A tryptophan sits among the helices of this site on the flagellar protein FliT from Oceanidesulfovibrio, with aliphatic, amide and charged side chains nearby. The binder is a nanobody, and numbering is sequential along each chain. All structures and binding effects here are computed, and only experiments could confirm them.

Target sequence: MPSADPETLLNHALDVADRELAFLMEGQVDEAAALAEDRAQLIEGAWKAGTLQELKPLREKLVQLQSMQGRLTEEARKLHAQVRDELARSRQESRRHAGYGNSLKTTPSFTRFLSKRG

Starting nanobody: QVQLVESGGGSVQAGGSLRLSCVASGDISSILLLGWFRQAPGKEREGVAALFAKTGSTYYADSVKGRFTVSLDNAKNTVYLQMNSLKPEDTALYYCAALGLEPDPDSPNDDWDYWGQGTQVTVSA

Computed backbone of the complex, before any changes:
Amino acid sequence: MPSADPETLLNHALDVADRELAFLMEGQVDEAAALAEDRAQLIEGAWKAGTLQELKPLREKLVQLQSMQGRLTEEARKLHAQVRDELARSRQESRRHAGYGNSLKTTPSFTRFLSKRG
Amino acid sequence: QVQLVESGGGSVQAGGSLRLSCVASGDISSILLLGWFRQAPGKEREGVAALFAKTGSTYYADSVKGRFTVSLDNAKNTVYLQMNSLKPEDTALYYCAALGLEPDPDSPNDDWDYWGQGTQVTVSA
């Protein structure tokens, strides 16, 4: 049985990265995180399977991995921002649904003014 | 096109720590990987740790994982190797190396593109 060589491990890491990206774009954070761990182990395995010198002929795959790592970071940031925005809107909608008095939260000076009477 | 200069080597007792530094100069933007190799007398040179220059992702040989940390200070163009819990087996000449985004036609195909001169680490029992 051949040992896993660096090229095979890097090809698998690229495949995992593609699936990881798909999960991030669908908002599936837990699934993406599990794949991120798998990808890290595959890249680390490529280090173990050979010397760093053996990675030179795999330059193009390493460039692709670096590019994909950047894309994955970008999509994770977008997802985190979208979740934060949805939470902010949901809190604002809940306040408006509960009544117009909650508009005081969007004008802290008005809220502070009412409180200062005490 | 890229020059690498190591420093920080020395002698320590087992269990000690050292931090190696590697200052990179020249066409820094063309670097894909920065890494550390080591070679003990009578042995082949082996990879120790590396990082992707743009993302900072790091990778380690099993023999050093958990004990060594590679990092990059972009402002100083300096890659570090923090070596903790040193063992006599870590005794070697340590080299900083860089792999470029594109092949350097003047570079041998067998090795990374750029190499420092090495800094000696000696760990006594």
């Amino acid at each position: 049985m051949p040992s896993a060589d660096p090229e095979t491990l890097l090809n698998h890491a690229l495949d995992v990265a593609d699936r990881e990206l798909a999960f991030l774009m669908e908002g599936q954070v837990d699934e993406a995180a599990a794949l991120a761990e798998d990808r890290a182990q595959l890249i680390e395995g490529a280090w173990k399977a050979g010397t760093l010198q053996e990675l030179k002929p795999l330059r193009e795959k390493l460039v692709q991995l670096q590019s994909m790592q950047g894309r994955l970071t970008e999509e994770a940031r977008k997802l985190h921002a979208q979740v934060r925005d949805e939470l902010a809107r949901s809190r604002q909608e809940s306040r408006r649904h509960a009544g117009y008095g909650n508009s005081l939260k969007t004008t802290p000076s008005f809220t502070r003014f009412l409180s200062k009477r005490g | 096109q890229v020059q690498l200069v190591e420093s920080g080597g020395g002698s320590v007792q087992a269990g000690g720590s050292l931090r190696l530094s590697c200052v990179a100069s020249g066409d820094i933007s063309s670097i894909l990987l920065l890494g550390w190799f080591r070679q003990a007398p009578g042995k082949e040179r082996e990879g120790v740790a590396a990082l992707f220059a743009k993302t900072g992702s790091t990778y380690y040989a099993d023999s050093v994982k958990g004990r060594f940390t590679v990092s990059l200070d972009n402002a100083k163009n300096t890659v570090y190797l923090q070596m903790n819990s040193l063992k006599p087996e870590d005794t070697a000449l340590y080299y900083c190396a860089a792999l470029g985004l594109e092949p350097d036609p003047d570079s041998p195909n067998d090795d990374w593109d750029y190499w420092g001169q090495g800094t000696q680490v000696t760990v006594s029992a």

The starting design, our initial lead, meets the target's Trp47 with Ala50 and Tyr59. Its Leu32 and Phe52 lie against the target's Leu62 and Gln66, while CDR3 reaches the target's Lys56 and Arg59.

## Variant 1: A50P and N109G

Put simply, A50P with N109G leaves predicted binding about as tight as before. In CDR2, proline rests on the target's Trp47 as alanine does. In CDR3, Gly109 gains a backbone hydrogen bond to the target's Lys56, while the binder's Lys65 stops packing against the target's Glu44. The starting design stays.

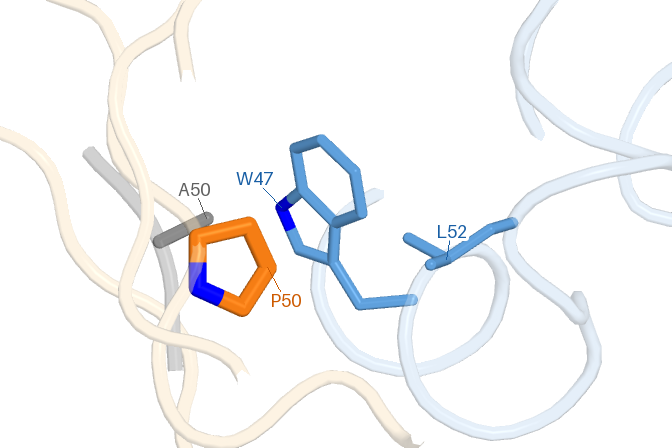
A50P beside the target's Trp47 and Leu52, with the old side chain gray, the new one orange and target residues blue. These views use one predicted model apiece and draw its polar contacts as dashes; some don't hold up in repeat predictions, and the text doesn't count them.

## Variant 2: L33D and A50V

L33D with A50V: a far worse binder by prediction, with no reliable pose. In CDR1, Leu33 only grazes the target's Leu62. Aspartate may be costly near that hydrophobic side chain, or branched valine may crowd the target's Trp47.

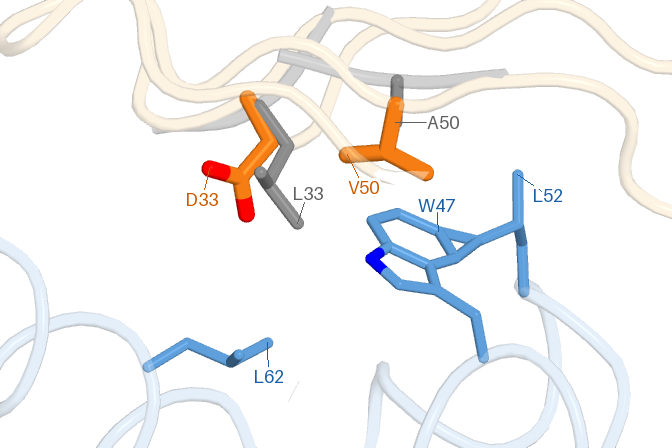
L33D and A50V laid onto the earlier pose, with the target's Trp47, Leu52 and Leu62.

## Variant 3: L99T and S107P

Against the current lead, L99T with S107P is predicted to lose heavily, and its placement is uncertain. Both changes are in CDR3. Threonine offers less surface than Leu99 lays against the target's Lys56 and Arg59, and proline lacks the hydroxyl of Ser107, which hydrogen-bonds to that lysine. Either could matter.

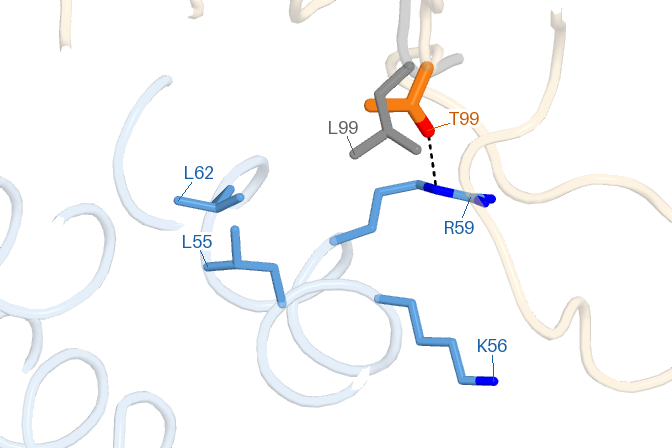
L99T with the target's Leu55, Lys56, Arg59 and Leu62.

## Variant 4: K54R and N109L

For K54R with N109L, we'd expect binding on par with the current lead's. In CDR2, arginine keeps lysine's charge and its contact with the target's Gln66, and Leu109 skims the target's Lys56 as asparagine does. A new backbone hydrogen bond from the binder's Glu102 to the target's Arg59 brings no clear gain, so the lead stands.

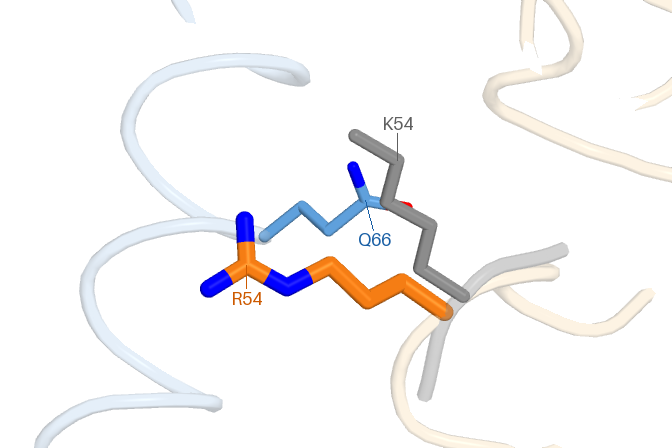
K54R beside the target's Gln66.

## Variant 5: L101E and D110E

The binder with L101E and D110E is predicted to outbind the current lead. Both CDR3 positions go from glancing contacts to closer ones. Glu101 packs against the target's Val63 and hydrogen-bonds to its Gln66, which leucine's side chain cannot do. Glu110, one carbon longer than aspartate, settles against the target's Gln53. Either may contribute, and both carry forward.

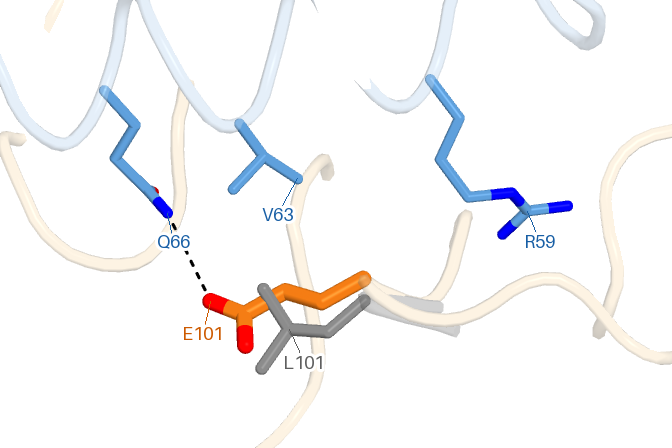
L101E with the target's Arg59, Val63 and Gln66.

## Variant 6: L32D and S57R

Put simply, L32D with S57R makes the modelled binder stick far less tightly, without a dependable pose. In CDR1, Leu32 covers the target's Leu62, Val63 and Gln66, a largely hydrophobic patch where a carboxylate would probably be costly to bury. In CDR2, arginine may also disrupt Ser57's hydrogen bond to the target's Gln69.

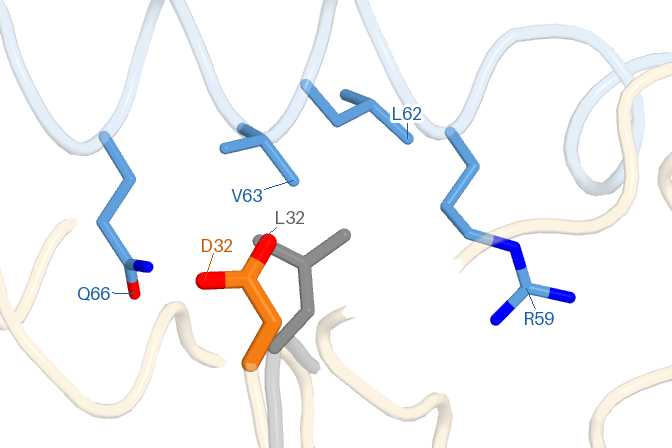
L32D laid onto the earlier pose, with the target's Arg59, Leu62, Val63 and Gln66.

## Variant 7: L32Q and W112F

L32Q with W112F: a much weaker predicted binder, with no settled placement. Glutamine is neutral but still polar for the patch around the target's Leu62. In CDR3, phenylalanine shrinks the ring that Trp112 presses against the target's Trp47 and Leu52. Two hydrophobic contacts may suffer at once.

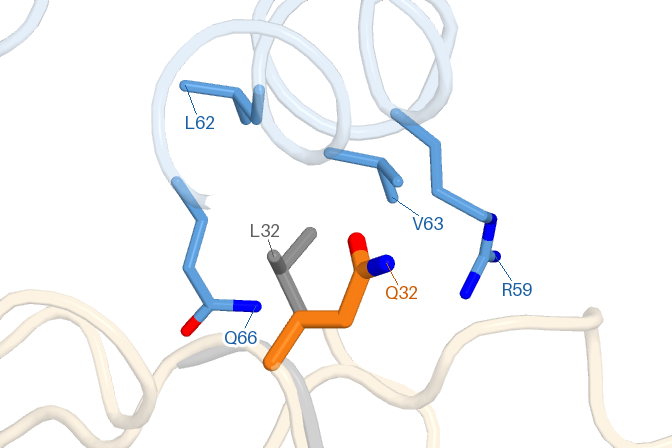
L32Q laid onto the earlier pose, with the target's Arg59, Leu62, Val63 and Gln66.

## Variant 8: E102D, E110F and D113Y

Against the current lead, E102D with E110F and D113Y likely loses by a wide margin, and no trustworthy pose emerges. These CDR3 changes remove two negative charges, including Asp113's salt bridges to the target's Lys56 and Arg59. That is a plausible cause, though Phe110 might also fit poorly by the target's Gln53. Glu102 has little contact to lose.

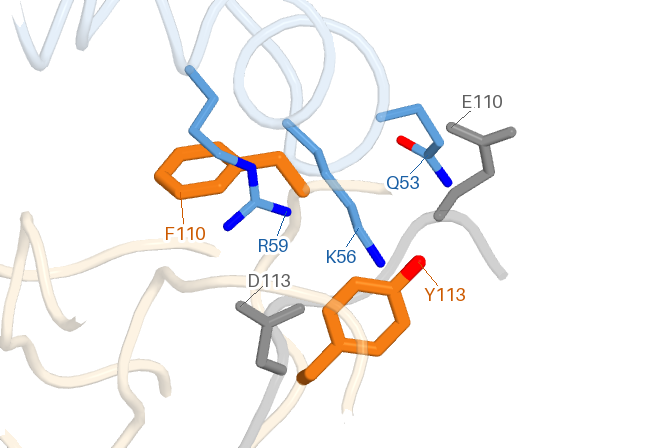
E110F and D113Y laid onto the earlier pose, with the target's Gln53, Lys56 and Arg59.

## Variant 9: F52L and E110M

For F52L with E110M, we'd expect weaker binding, though with some doubt. The binder's Phe52 spans the target's Leu62, Gln66 and Gln69, whereas leucine meets the target's Trp47 in a shifted pose. The binder's Thr55 and Ser57 lose their hydrogen bonds to that Gln69, and Met110 only brushes the target. The ring may help hold CDR2 in place. The lead is unchanged.

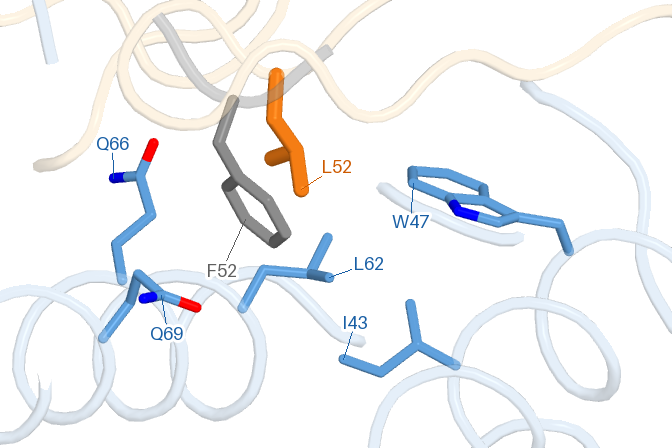
F52L with the target's Ile43, Trp47, Leu62, Gln66 and Gln69.

## Variant 10: L32M, F52A and G100A

The binder with L32M, F52A and G100A is predicted to underperform the current lead. Met32 still covers the target's Leu62 and Val63, and Ala100 keeps the backbone hydrogen bond to its Arg59. Ala52, however, hardly reaches the target. The pose shifts again, and the binder's Lys54 and Thr55 lose hydrogen bonds to the target's Gln66 and Gln69, consistent with a bracing role for Phe52.

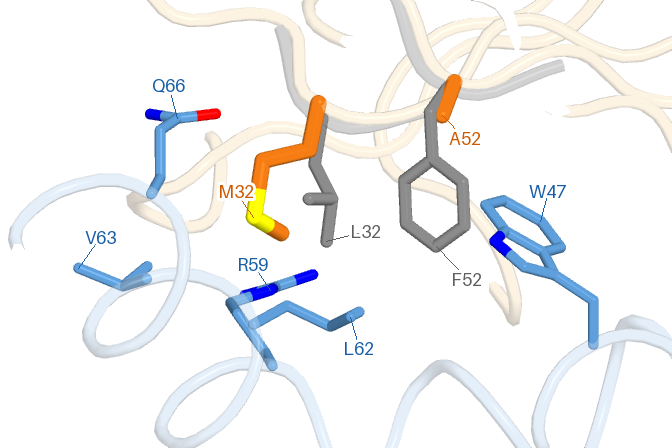
L32M and F52A, with the old binder laid onto the new pose, near the target's Trp47, Leu62, Val63 and Gln66.

## Variant 11: A50G, K54R and L99W

Put simply, A50G with K54R and L99W greatly loosens predicted binding and leaves the pose unresolved. Glycine removes the methyl group touching the target's Trp47, and tryptophan adds bulk where Leu99 meets the target's Arg59. Since variant 4 tolerates K54R, the other changes are likelier causes.

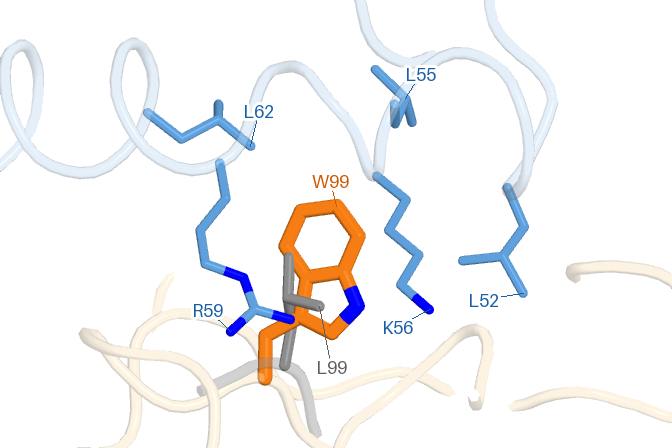
L99W with the target's Leu52, Leu55, Lys56, Arg59 and Leu62.

## Variant 12: Y59I and G100Q

Y59I with G100Q: a better binder by prediction. In CDR2, isoleucine keeps tyrosine's contacts with the target's Ile43, Glu44 and Trp47, so a ring seems unnecessary. Gln100 keeps the backbone hydrogen bond to the target's Arg59. The binder's Ser57 loses its hydrogen bond to the target's Gln69, but the binder's Asp62 no longer sits close to the target's like-charged Glu44. Reduced repulsion may help, though the contacts give no firm explanation. Both changes join the lead.

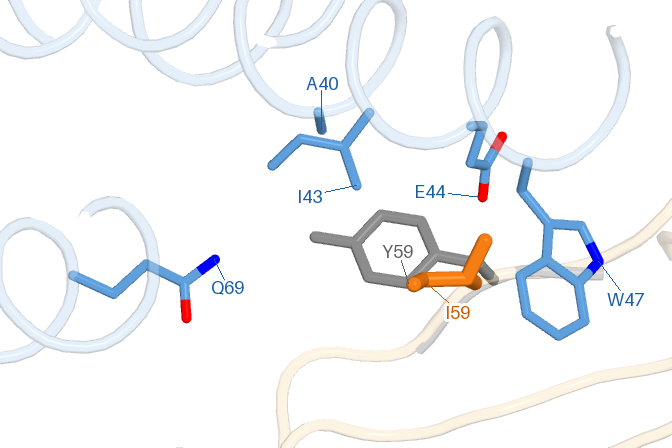
Y59I with the target's Ile43, Glu44, Trp47 and Gln69.

## Variant 13: L32R and D111Y

Against the current lead, L32R with D111Y likely loses badly, with no credible placement. Arginine brings charge to the patch around the target's Leu62 and Val63. In CDR3, Asp111 only skirts the target's Leu55, but there may be no room for tyrosine.

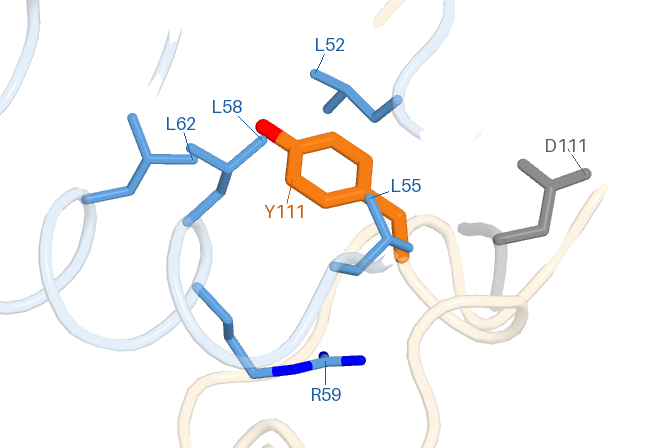
D111Y laid onto the earlier pose, with the target's Leu52, Leu55, Arg59 and Leu62.

## Variant 14: L33Y and I59R

For L33Y with I59R, we'd expect far weaker binding, and the pose is indeterminate. Although the target's Glu44 is nearby, arginine may be a poor substitute for Ile59 against the target's hydrophobic Ile43 and Trp47. Tyr33 could also crowd the target's Leu62 or disturb CDR1.

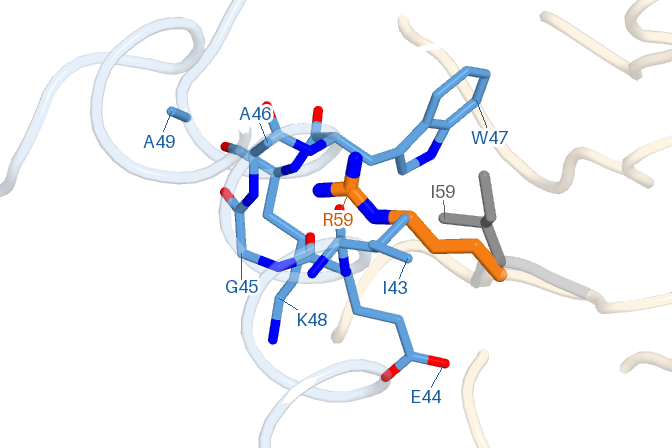
I59R laid onto the earlier pose, with the target's Ile43, Glu44, Trp47 and Lys48.

## Variant 15: L99F, Q100N and N109S

The binder with L99F, Q100N and N109S is predicted to fall short of the current lead. Phe99 extends leucine's contact with the target's Arg59 to its Leu55 and Leu62, and Asn100 keeps the backbone hydrogen bond. But Asn109, which in this lead hydrogen-bonds to the target's Leu55 backbone and Arg59, becomes a serine that merely packs against the target's Lys56. Extra packing may not repay those bonds.

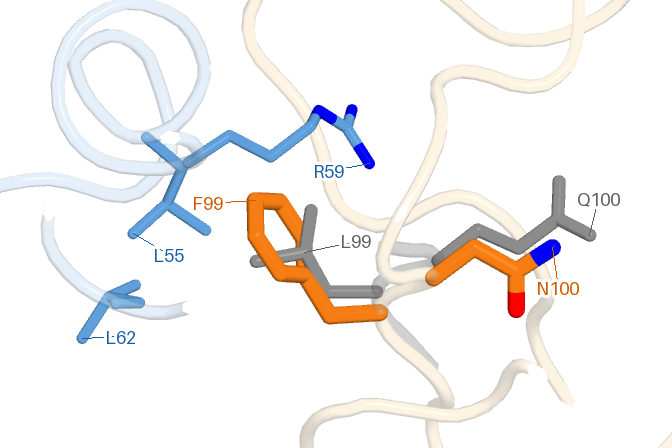
L99F and Q100N with the target's Leu55, Arg59 and Leu62.

## Variant 16: L32Y and T55S

Put simply, L32Y with T55S makes the modelled binder stick much less tightly, with no reliable pose. Tyrosine may be too large for Leu32's place on the target's Leu62 and Val63. Serine keeps a hydroxyl but lacks the methyl group that may help Thr55 pack against the target's Gln69.

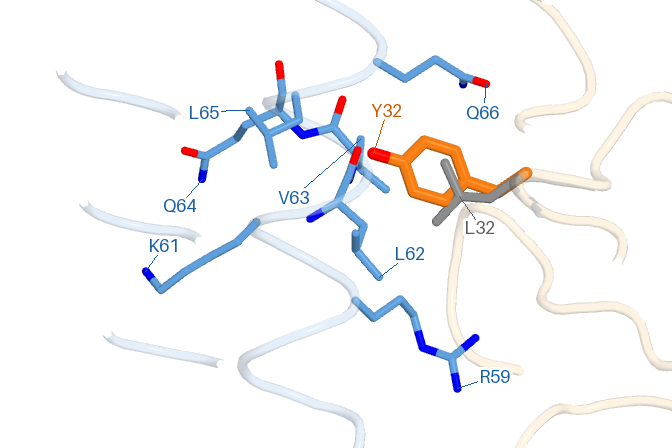
L32Y laid onto the earlier pose, with the target's Leu62, Val63 and Gln66.

## Variant 17: K54T and T55N

K54T with T55N: a far poorer predicted binder, whose placement is unclear. Lys54 lies along the target's Gln66 and bonds to it through the backbone, while Thr55 packs against and hydrogen-bonds to the target's Gln69. Both replacements are polar, so length and shape probably matter in this CDR2 turn.

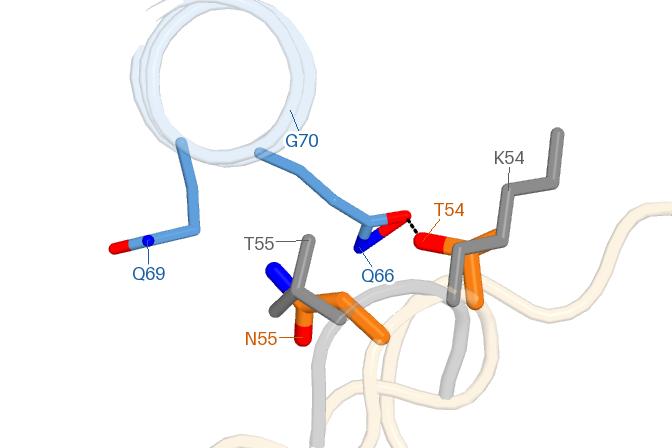
K54T and T55N with the target's Gln66, Gln69 and Gly70.

## Variant 18: S57N, S107L and D111S

Against the current lead, S57N with S107L and D111S likely wins on binding. Ser57 hardly touches the target's Gln69, whereas the longer asparagine packs against it and forms a hydrogen bond. The binder's Tyr60 gains a backbone hydrogen bond to the target's Glu44, while Leu99 leaves the target's Arg59. Neither Leu107 nor Ser111 steadily contacts the target, so Asn57 is the most visible explanation, though it is not tested alone. All three carry forward.

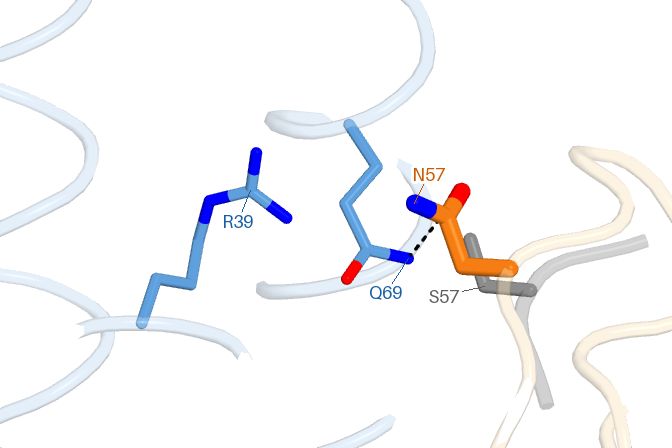
S57N with the target's Arg39 and Gln69.

## What the predictions favor

The best design combines S57N, Y59I, G100Q, L101E, S107L, D110E and D111S. Its modelled interface is confident, and its predicted binding far exceeds the starting design's.

Final nanobody: QVQLVESGGGSVQAGGSLRLSCVASGDISSILLLGWFRQAPGKEREGVAALFAKTGNTIYADSVKGRFTVSLDNAKNTVYLQMNSLKPEDTALYYCAALQEEPDPDLPNESWDYWGQGTQVTVSA

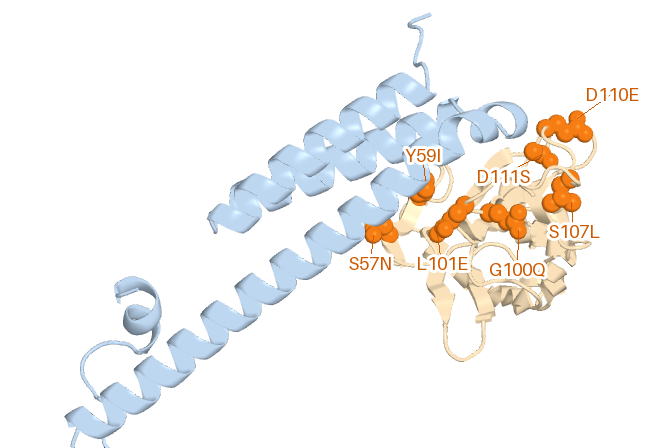
The final complex, with the target pale blue, the binder pale orange and side chains that differ from the start as orange spheres.

Because changes come in groups, preferences at single positions remain inferences. The predictions favor hydrophobic cover for the target's Trp47, supplied by the binder's Phe37, Ala50, Ile59 and Trp112. Around the target's Leu62, they favor leucine at binder position 32 and an aromatic ring at 52.

The target's Gln66 and Gln69 suit partners that both pack and hydrogen-bond, namely Lys54, Thr55, Asn57 and Glu101. Complementary charges complete the interface: the binder's Asp62, Lys65 and Asp113 pair with the target's Lys48, Glu44 and Arg59, respectively.

The predictions argue against polar, charged or bulky residues at binder position 32, charge at 59, shrinking Phe52 or Trp112, and giving up Asp113. Every variant replacing Leu33 or Leu99 also fares worse, so even residues with little target contact deserve caution.